The target is an Asp23/Gls24 family envelope stress response protein from Nocardiopsaceae, or possibly one domain of it.

Target sequence: MRGDVASEGRRIADTVSGLPDIEGLSSGSLGTVCTPVPGGRIEGVALRDDSVQVGVVVRLGRPLPEIAADVHDAVLAMVPGRRVHVSIEDVAPDPAGTVTPPVR

Starting antibody Fv, numbered sequentially along each chain (H: heavy, L: light; target residues have no prefix): VH: EVQLQESGPSLVKPSQTLSLTCSVTGVSVSILGVNWIRKFPGNKFEYMGYIYSSGSTDYNPSLKSRISFTRDTSKNQFYLKLNSVTTEDTATYYCAIIAQNIWGAGTTVTVSS VL: DVVMTQSPVSLPVSLGDQASISCRSSQSLVNSMGKNDLHWFLQKPGQSPKLLIYKASNRFSGVPDRFSGSGSGTDFTFKISRVEAEDLGVYFCFQWYQKPYTFGGGTKLEIK

The two are predicted to dock like this:
């Protein structure tokens, strides 16, 4: 693994982690969305020659397709010319919305 | 290289609308979301809100009745409007991509008679 | 709203000293994945703010290892192991846990 790939993977992970609606990154149910680095791996970002895949856990609130599009666009802005794939791996409760009216 | 630069009036009278521009180079605003943040005198920051790459907006509730974010993809700019300003809106205003550590230089707005 | 309380307000130091800044939140910042949604920024004189530490303890890319963050829940600490002249400015904690997102009141790091 070259240091350039590790640095790029870290920058993408940092950017996605700092977006609104993002609880954190996830390597997916099979653990495959990751970037190997010396001494470990970067969770939730898989770098390939022509594409980048990111896996995220999102906060409940906005429509999931809108959140996925925002993540897609944020990553695309960092890697123009590559395809970007976004997987929403889980949904977490919105802390501000923890008081939800009863359904019944 | 992505760069942000705020611009707008340095002086606005109370009750008027403050209009600011965030000019973007290095990436299309059509695929960019930005934060708006202001710093009051005395080193007090307030997070104002976010405009998503989709054009959707999320506002601080304390400002929601007075604020709007928009953008123009042909000019590659984001805009902030803050209605009915008072002297308490005197601040330095920033547009930022916080997660990438990309900030405009800030623009200072004084609200005074 | 989550209230963020920083101390001290002003921190005079000599170059080479260790500096320590406290930030306390009015409620826990631990998210559903066990991460603390707390960031540390520096604003140097005449400059825009810059992110130094994200998620309480992770150094942002390019930040020197003399900067560190620690803590969990409601109590957080930012440290500089050996203060250099370029470190002078105002440090802020910022919570990204619950809207509206809020900043601490700032700590001015200055020369004695």
């Amino acid at each position: 693994m070259r240091g350039d790939v590790a640095s790029e993977g870290r920058r993408i992970a940092d950017t996605v982690s700092g977006l609104p609606d993002i609880e954190g990154l996830s390597s997916g149910s099979l653990g495959t969305v990751c970037t190997p680095v010396p001494g470990g791996r970067i969770e939730g970002v898989a770098l390939r020659d022509d594409s980048v895949q990111v896996g995220v856990v999102v906060r409940l609130g906005r429509p999931l397709p809108e959140i996925a599009a925002d993540v897609h666009d944020a990553v695309l802005a960092m890697v123009p010319g590559r395809r970007v794939h976004v997987s929403i791996e889980d949904v977490a409760p919105d802390p501000a919305g923890t008081v939800t009216p009863p359904v019944r | 290289e992505v760069q942000l630069q705020e611009s707008g009036p340095s002086l606005v009278k109370p009750s008027q609308t403050l209009s600011l521009t965030c000019s973007v180079t290095g990436v299309s605003v059509s695929i960019l979301g930005v934060n708006w943040i202001r710093k009051f005198p005395g080193n007090k920051f307030e997070y104002m809100g976010y405009i998503y790459s989709s054009g959707s907006t999320d506002y601080n509730p304390s400002l929601k009745s007075r604020i709007s974010f928009t953008r123009d993809t042909s000019k590659n700019q984001f805009y902030l409007k803050l209605n009915s300003v008072t002297t308490e809106d005197t601040a330095t205003y920033y547009c930022a991509i916080i997660a990438q550590n990309i900030w405009g230089a800030g623009t200072t707005v004084t609200v005074s008679s | 709203d989550v209230v963020m309380t920083q101390s001290p307000v002003s921190l005079p130091v000599s170059l080479g000293d260790q500096a320590s800044i406290s930030c306390r939140s009015s409620q826990s910042l631990v998210n559903s994945m066990g991460k603390n949604d707390l960031h540390w920024f520096l604003q140097k004189p005449g400059q825009s703010p810059k992110l130094l530490i994200y998620k309480a303890s992770n150094r942002f890319s390019g930040v020197p290892d003399r900067f560190s963050g620690s803590g969990s829940g409601t109590d957080f600490t930012f440290k500089i192991s050996r203060v250099e002249a370029e470190d002078l400015g105002v440090y802020f904690c910022f919570q990204w846990y619950q809207k509206p997102y809020t900043f601490g009141g700032g700590t001015k790091l200055e020369i004695k």

All structures and outcomes here come from computational prediction, and no affinity has been measured.

The first mutant is L:Met33Phe in CDR-L1, where the methionine lies against Glu23, Gly24 and Val57. With this substitution in place, the binder is predicted to fall far short of the reference, initially the starting design. No reliable binding mode emerges. A rigid ring may fit poorly where a flexible chain follows the target's strands.

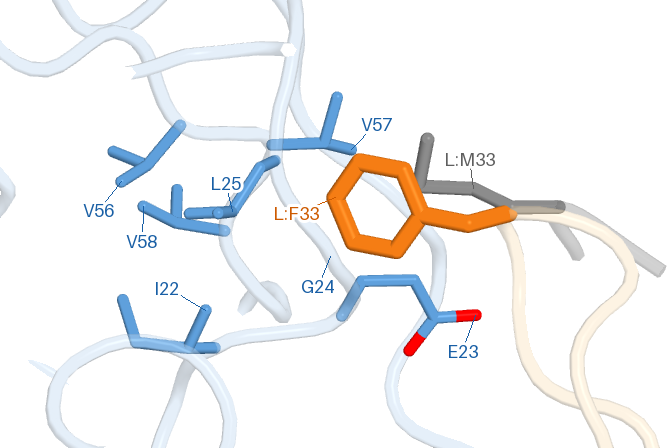
L:Met33Phe overlaid on the earlier pose near Glu23, Gly24 and Val57, with the old side chain gray, the new one orange and the target blue. In every panel, a dashed line is a polar contact in that particular model; a bond that most other predictions lack is treated as absent in the text.

L:Lys35Leu changes a residue in the same loop that has no stable target contact. It would seem to leave predicted affinity higher, and this mutant becomes the reference. The leucine only grazes Glu23 and Gly24, so contacts explain little; shedding a positive charge or steadying the loop may contribute.

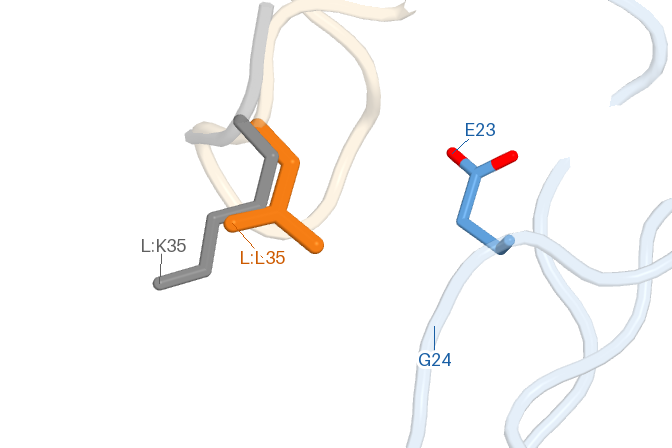
L:Lys35Leu beside Glu23 and Gly24.

L:Asn31Arg replaces an asparagine that rests against Glu23 and hydrogen-bonds to its backbone. If tested, it is expected to come out far behind the reference. The arginine forms a salt bridge with Glu23, but loses the backbone bond and crowds the like-charged Arg59. A short, neutral side chain probably suits these mixed charges better.

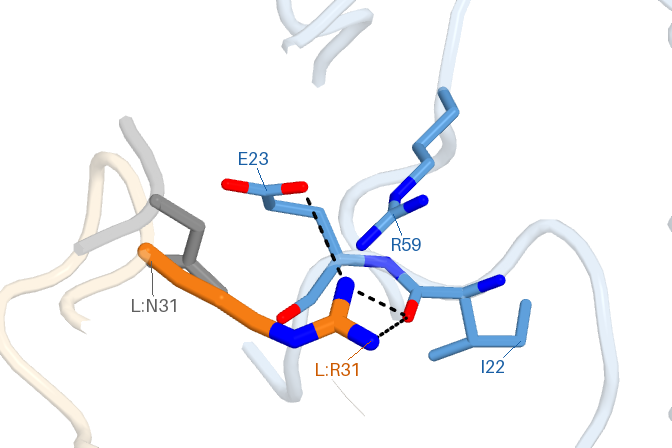
L:Asn31Arg with Ile22, Glu23 and Arg59.

H:Tyr50Met and H:Ser54Tyr come together in CDR-H2. H:Tyr50 leans on Pro20, while H:Ser54 skims Arg62 and Asp70. The modelled complex is likely much looser than with the reference. Its geometry is uncertain, and either the lost ring or the added bulk could be responsible.

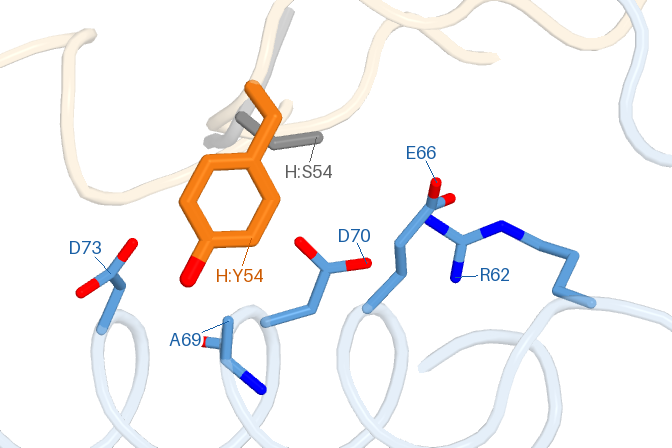
H:Ser54Tyr overlaid on the earlier pose near Arg62, Glu66 and Asp70.

H:Tyr50Phe keeps the ring that meets Pro20 and removes only its hydroxyl. With it in place, the binder underperforms the reference by a wide predicted margin and cannot be placed reliably. The hydroxyl has no identified hydrogen bond to the target, so the contacts leave this unexplained.

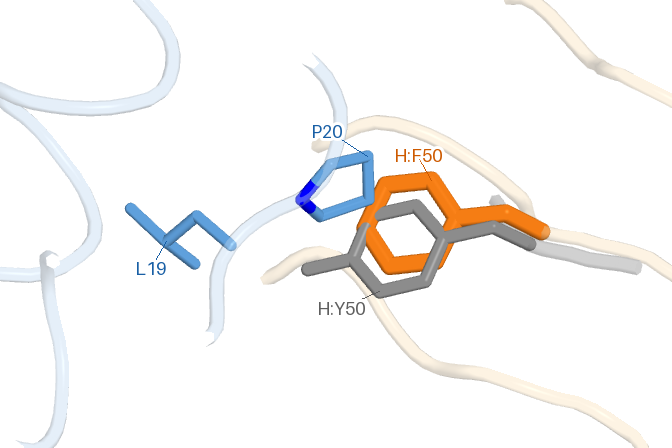
H:Tyr50Phe overlaid on the earlier pose beside Leu19 and Pro20.

The next mutant combines H:Ser54Ile, at the serine near Arg62 and Asp70, with L:Ser61Asn, at a CDR-L2 serine hydrogen-bonded to Asp14. It would seem that the pair leaves computed affinity far lower. There is no dependable model of the complex. Both sites may prefer a small residue, but their effects cannot be separated.

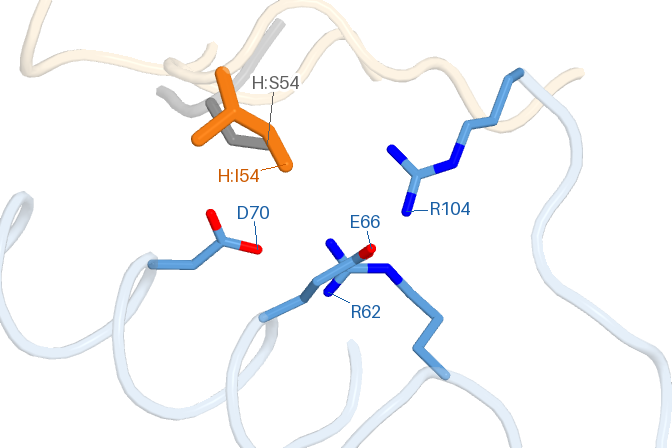
H:Ser54Ile overlaid on the earlier pose near Arg62, Glu66 and Asp70.

H:Tyr50Leu puts a branched aliphatic group in place of the ring on Pro20. If tested, it should finish far behind the reference, according to the prediction. The binder shifts, the leucine brushes Asp90 and Val91 instead, and H:Tyr52 loses its hydrogen bond to Asp21. Together with the phenylalanine result, this suggests that hydrophobicity alone cannot replace the tyrosine.

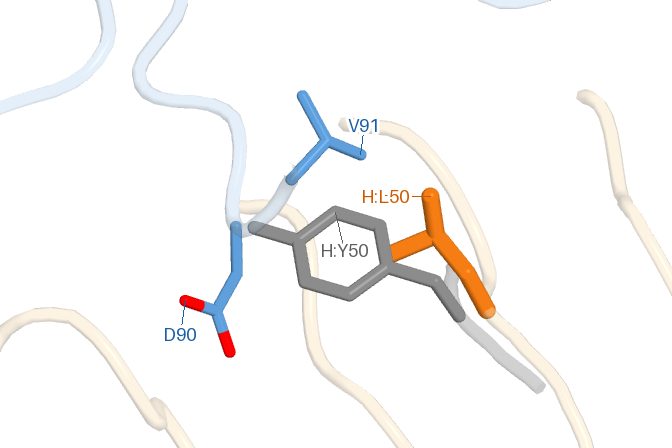
H:Tyr50Leu near Asp90 and Val91, with the old binder overlaid on the new pose.

L:Trp96Ile alters a CDR-L3 residue that covers Leu19 and Pro20 and bonds through its backbone to Arg59. The resulting complex is predicted to be much looser than the reference complex. The backbone bond survives, but the Leu19 and Pro20 contacts vanish, the binder moves, and H:Val27 and H:Ile31 leave Ala77 and Leu76, respectively. The broad indole may help set the binder's orientation.

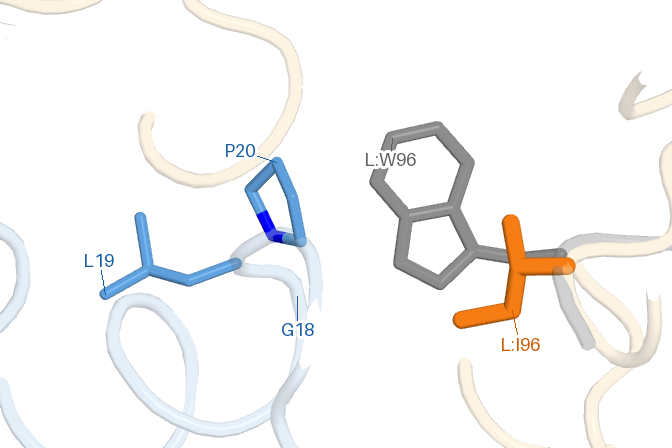
L:Trp96Ile with Gly18, Leu19 and Pro20.

H:Ser53Lys is paired with H:Gln100Met. The CDR-H2 serine hydrogen-bonds to Asp73, and the CDR-H3 glutamine sits against Thr15 and Met78. With both in place, the binder outperforms the reference in the model and takes over that role. The lysine reaches along Ala69 and Asp70 and forms a salt bridge with Asp73, while the methionine keeps the glutamine's partners. H:Leu32 gains Ala74, and H:Ala99 gains Leu19 and a backbone bond to Thr15, although contacts with Leu76 and Ala77 are lost. Charge pairing on the acidic helix and a less polar neighbour for Met78 could both help.

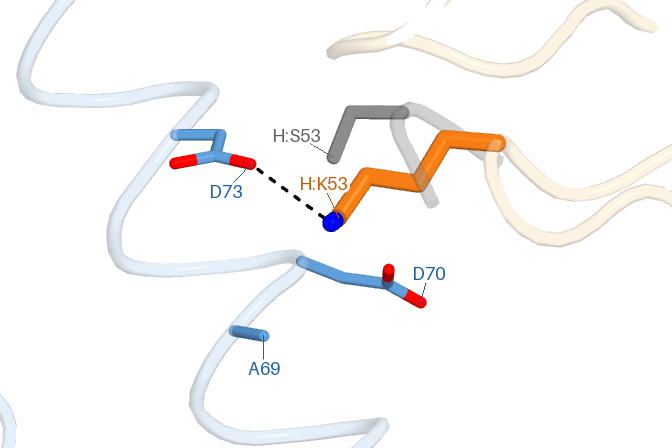
H:Ser53Lys with Ala69, Asp70 and Asp73.

L:Ser32Thr and L:Asp37Ser both lie in CDR-L1. The serine bonds to Glu23 through backbone and side chain; the aspartate forms a salt bridge with Arg59 but sits near the like-charged Glu23. The pair would seem to leave predicted affinity about where it was, so the reference stays. The threonine preserves the bonds and also touches Ala92 and Pro93, while L:Ser37 has no lasting contact. Losing an attraction and a repulsion together may roughly cancel out.

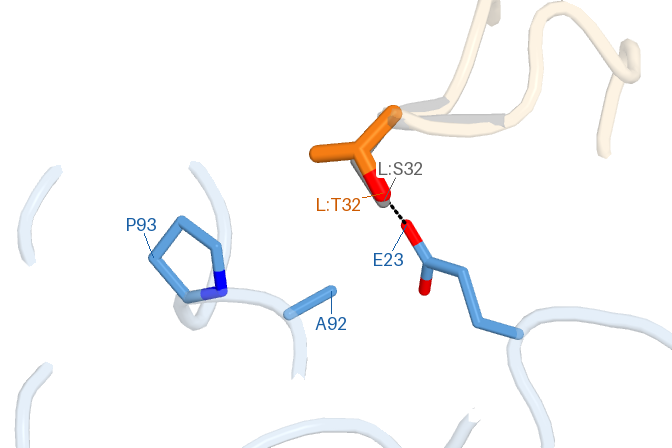
L:Ser32Thr with Glu23, Ala92 and Pro93.

H:Ser54Tyr returns, now with L:Phe60Asp in CDR-L2. In this reference the serine lightly meets Arg62 and Glu66, and the phenylalanine rests on Asp14. If tested, the mutant is expected to trail the reference badly. The tyrosine contacts Glu66 and Ala69, but the aspartate puts negative charge beside Asp14. H:Lys53 gains a bond to the Ala69 backbone yet fits less closely against Asp73, and the bonds from H:Tyr52 to Asp21 and H:Ala99 to Thr15 disappear. Repulsion and crowding are both plausible causes.

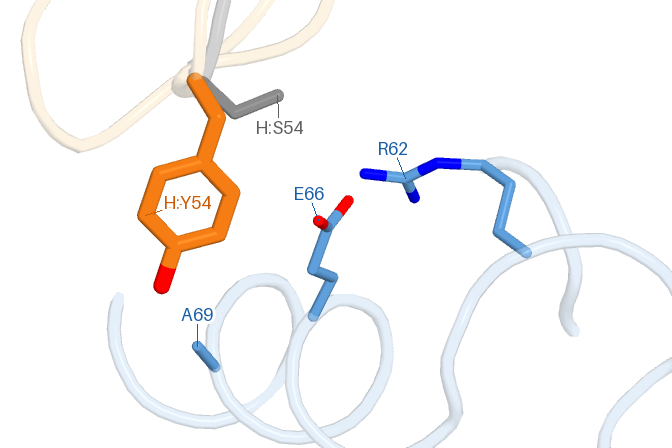
H:Ser54Tyr with Arg62, Glu66 and Ala69.

L:Tyr101Phe removes the hydroxyl from a CDR-L3 residue in marginal contact with Arg59. The modelled complex is likely tighter than with the reference, and the substitution is carried forward. The phenylalanine makes no persistent target contact, so the interface offers no clear explanation.

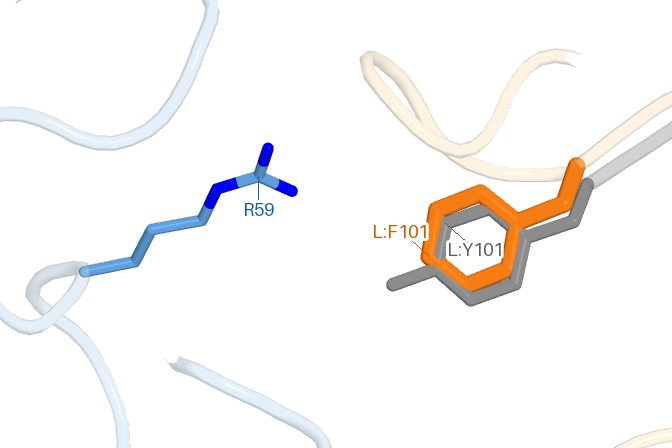
L:Tyr101Phe near Arg59.

H:Lys53Ser reverts the lysine that contacts Ala69, Asp70 and Asp73, while L:Lys99Arg changes a CDR-L3 residue with no regular partner. With these in place, the binder is predicted to underperform the reference. The arginine gains a salt bridge with Asp21 and a backbone bond to Thr98, but the serine only grazes Asp70. Losing the Asp73 salt bridge may outweigh those additions.

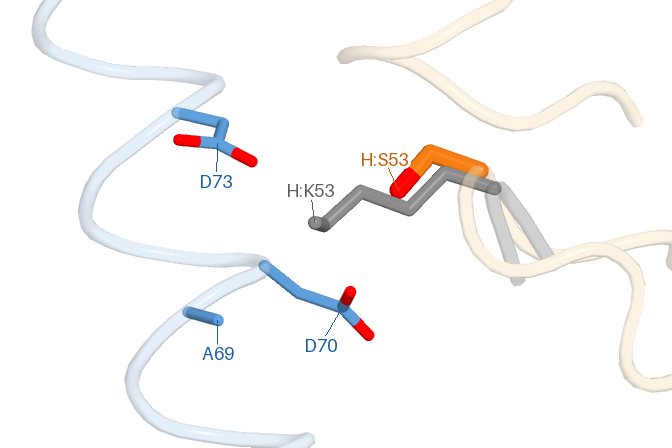
H:Lys53Ser with Ala69, Asp70 and Asp73.

L:Trp96Thr shrinks the tryptophan, whose only steady target contact is now its backbone bond to Arg59. It would seem to leave modelled affinity much lower. That bond persists, while a hydrogen bond to Glu23 passes from L:Ser32 to L:Asn31. These small changes hardly explain the drop; as with isoleucine, the missing indole may have supported the shape of the binding site.

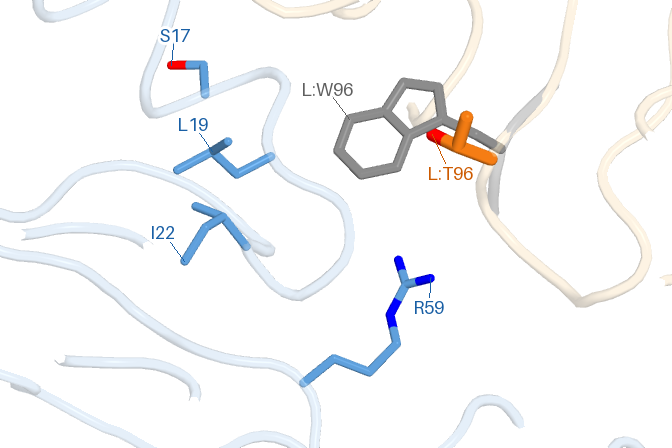
L:Trp96Thr with Leu19, Ile22 and Arg59.

H:Ile31Leu, at a CDR-H1 residue touching Asp73, accompanies another L:Lys99Arg at the unengaged lysine. If tested, this mutant is expected to come out level with the reference, which is retained. The leucine keeps the Asp73 contact, and the arginine again pairs with Asp21, without evident benefit. This suggests, without proving it, that the earlier loss with L:Lys99Arg came from H:Lys53Ser.

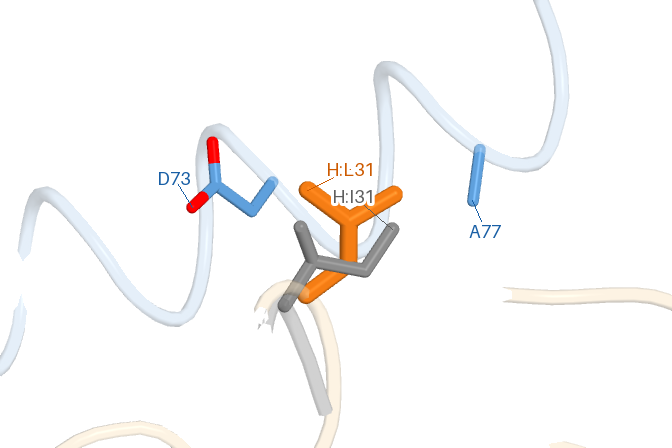
H:Ile31Leu with Asp73 and Ala77.

L:Met33Val is combined with L:Ser61Asn. The methionine spans Glu23, Gly24 and Val57, and the serine bonds to Asp14 through backbone and side chain. The predicted complex is likely looser than with the reference. The valine misses Gly24, and the asparagine touches Arg11 but keeps only the backbone bond to Asp14. L:Ser32 also loses its bonds to Glu23, although L:Asn31 gains one and L:Lys55 no longer sits close to Arg59. Poorer hydrogen bonding at either site could account for the result.

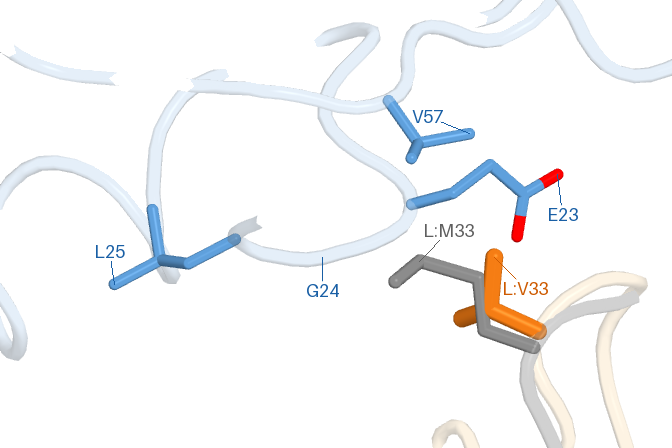
L:Met33Val with Glu23, Gly24 and Val57.

The best design carries L:Lys35Leu, H:Ser53Lys, H:Gln100Met and L:Tyr101Phe. It is predicted to bind far better than the start, with a confidently modelled interface.

Final sequence: VH: EVQLQESGPSLVKPSQTLSLTCSVTGVSVSILGVNWIRKFPGNKFEYMGYIYKSGSTDYNPSLKSRISFTRDTSKNQFYLKLNSVTTEDTATYYCAIIAMNIWGAGTTVTVSS VL: DVVMTQSPVSLPVSLGDQASISCRSSQSLVNSMGLNDLHWFLQKPGQSPKLLIYKASNRFSGVPDRFSGSGSGTDFTFKISRVEAEDLGVYFCFQWYQKPFTFGGGTKLEIK

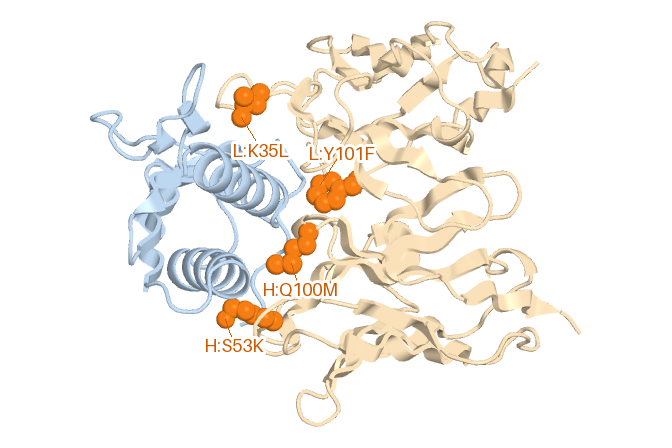
The final complex, with the target pale blue, the binder pale orange and the side chains that differ from the start as orange spheres.

The predictions favor a binder that holds the Pro20 loop and the surfaces on either side. At the loop, they favor tyrosine at H:50, with H:Tyr52 bonding to Asp21, and the large ring of L:Trp96, whose backbone bonds to Arg59. Around Glu23, they favor neutral hydrogen-bonding residues, L:Asn31 and serine or threonine at L:32, followed by flexible L:Met33. On the helices, the preferred combination is H:Lys53 at Asp73 with H:Met100 at Thr15, while L:Phe60 and L:Ser61 attend Asp14. At the margins, the less polar L:Leu35 and L:Phe101 fare better despite making little contact.

The predictions disfavor replacing H:Tyr50, shrinking L:Trp96, a ring at L:33 and arginine at L:31 beside Arg59. Bulk at H:54, aspartate at L:60 and asparagine at L:61 are also suspect, though each appears only alongside another substitution. An added salt bridge alone does not ensure higher predicted affinity.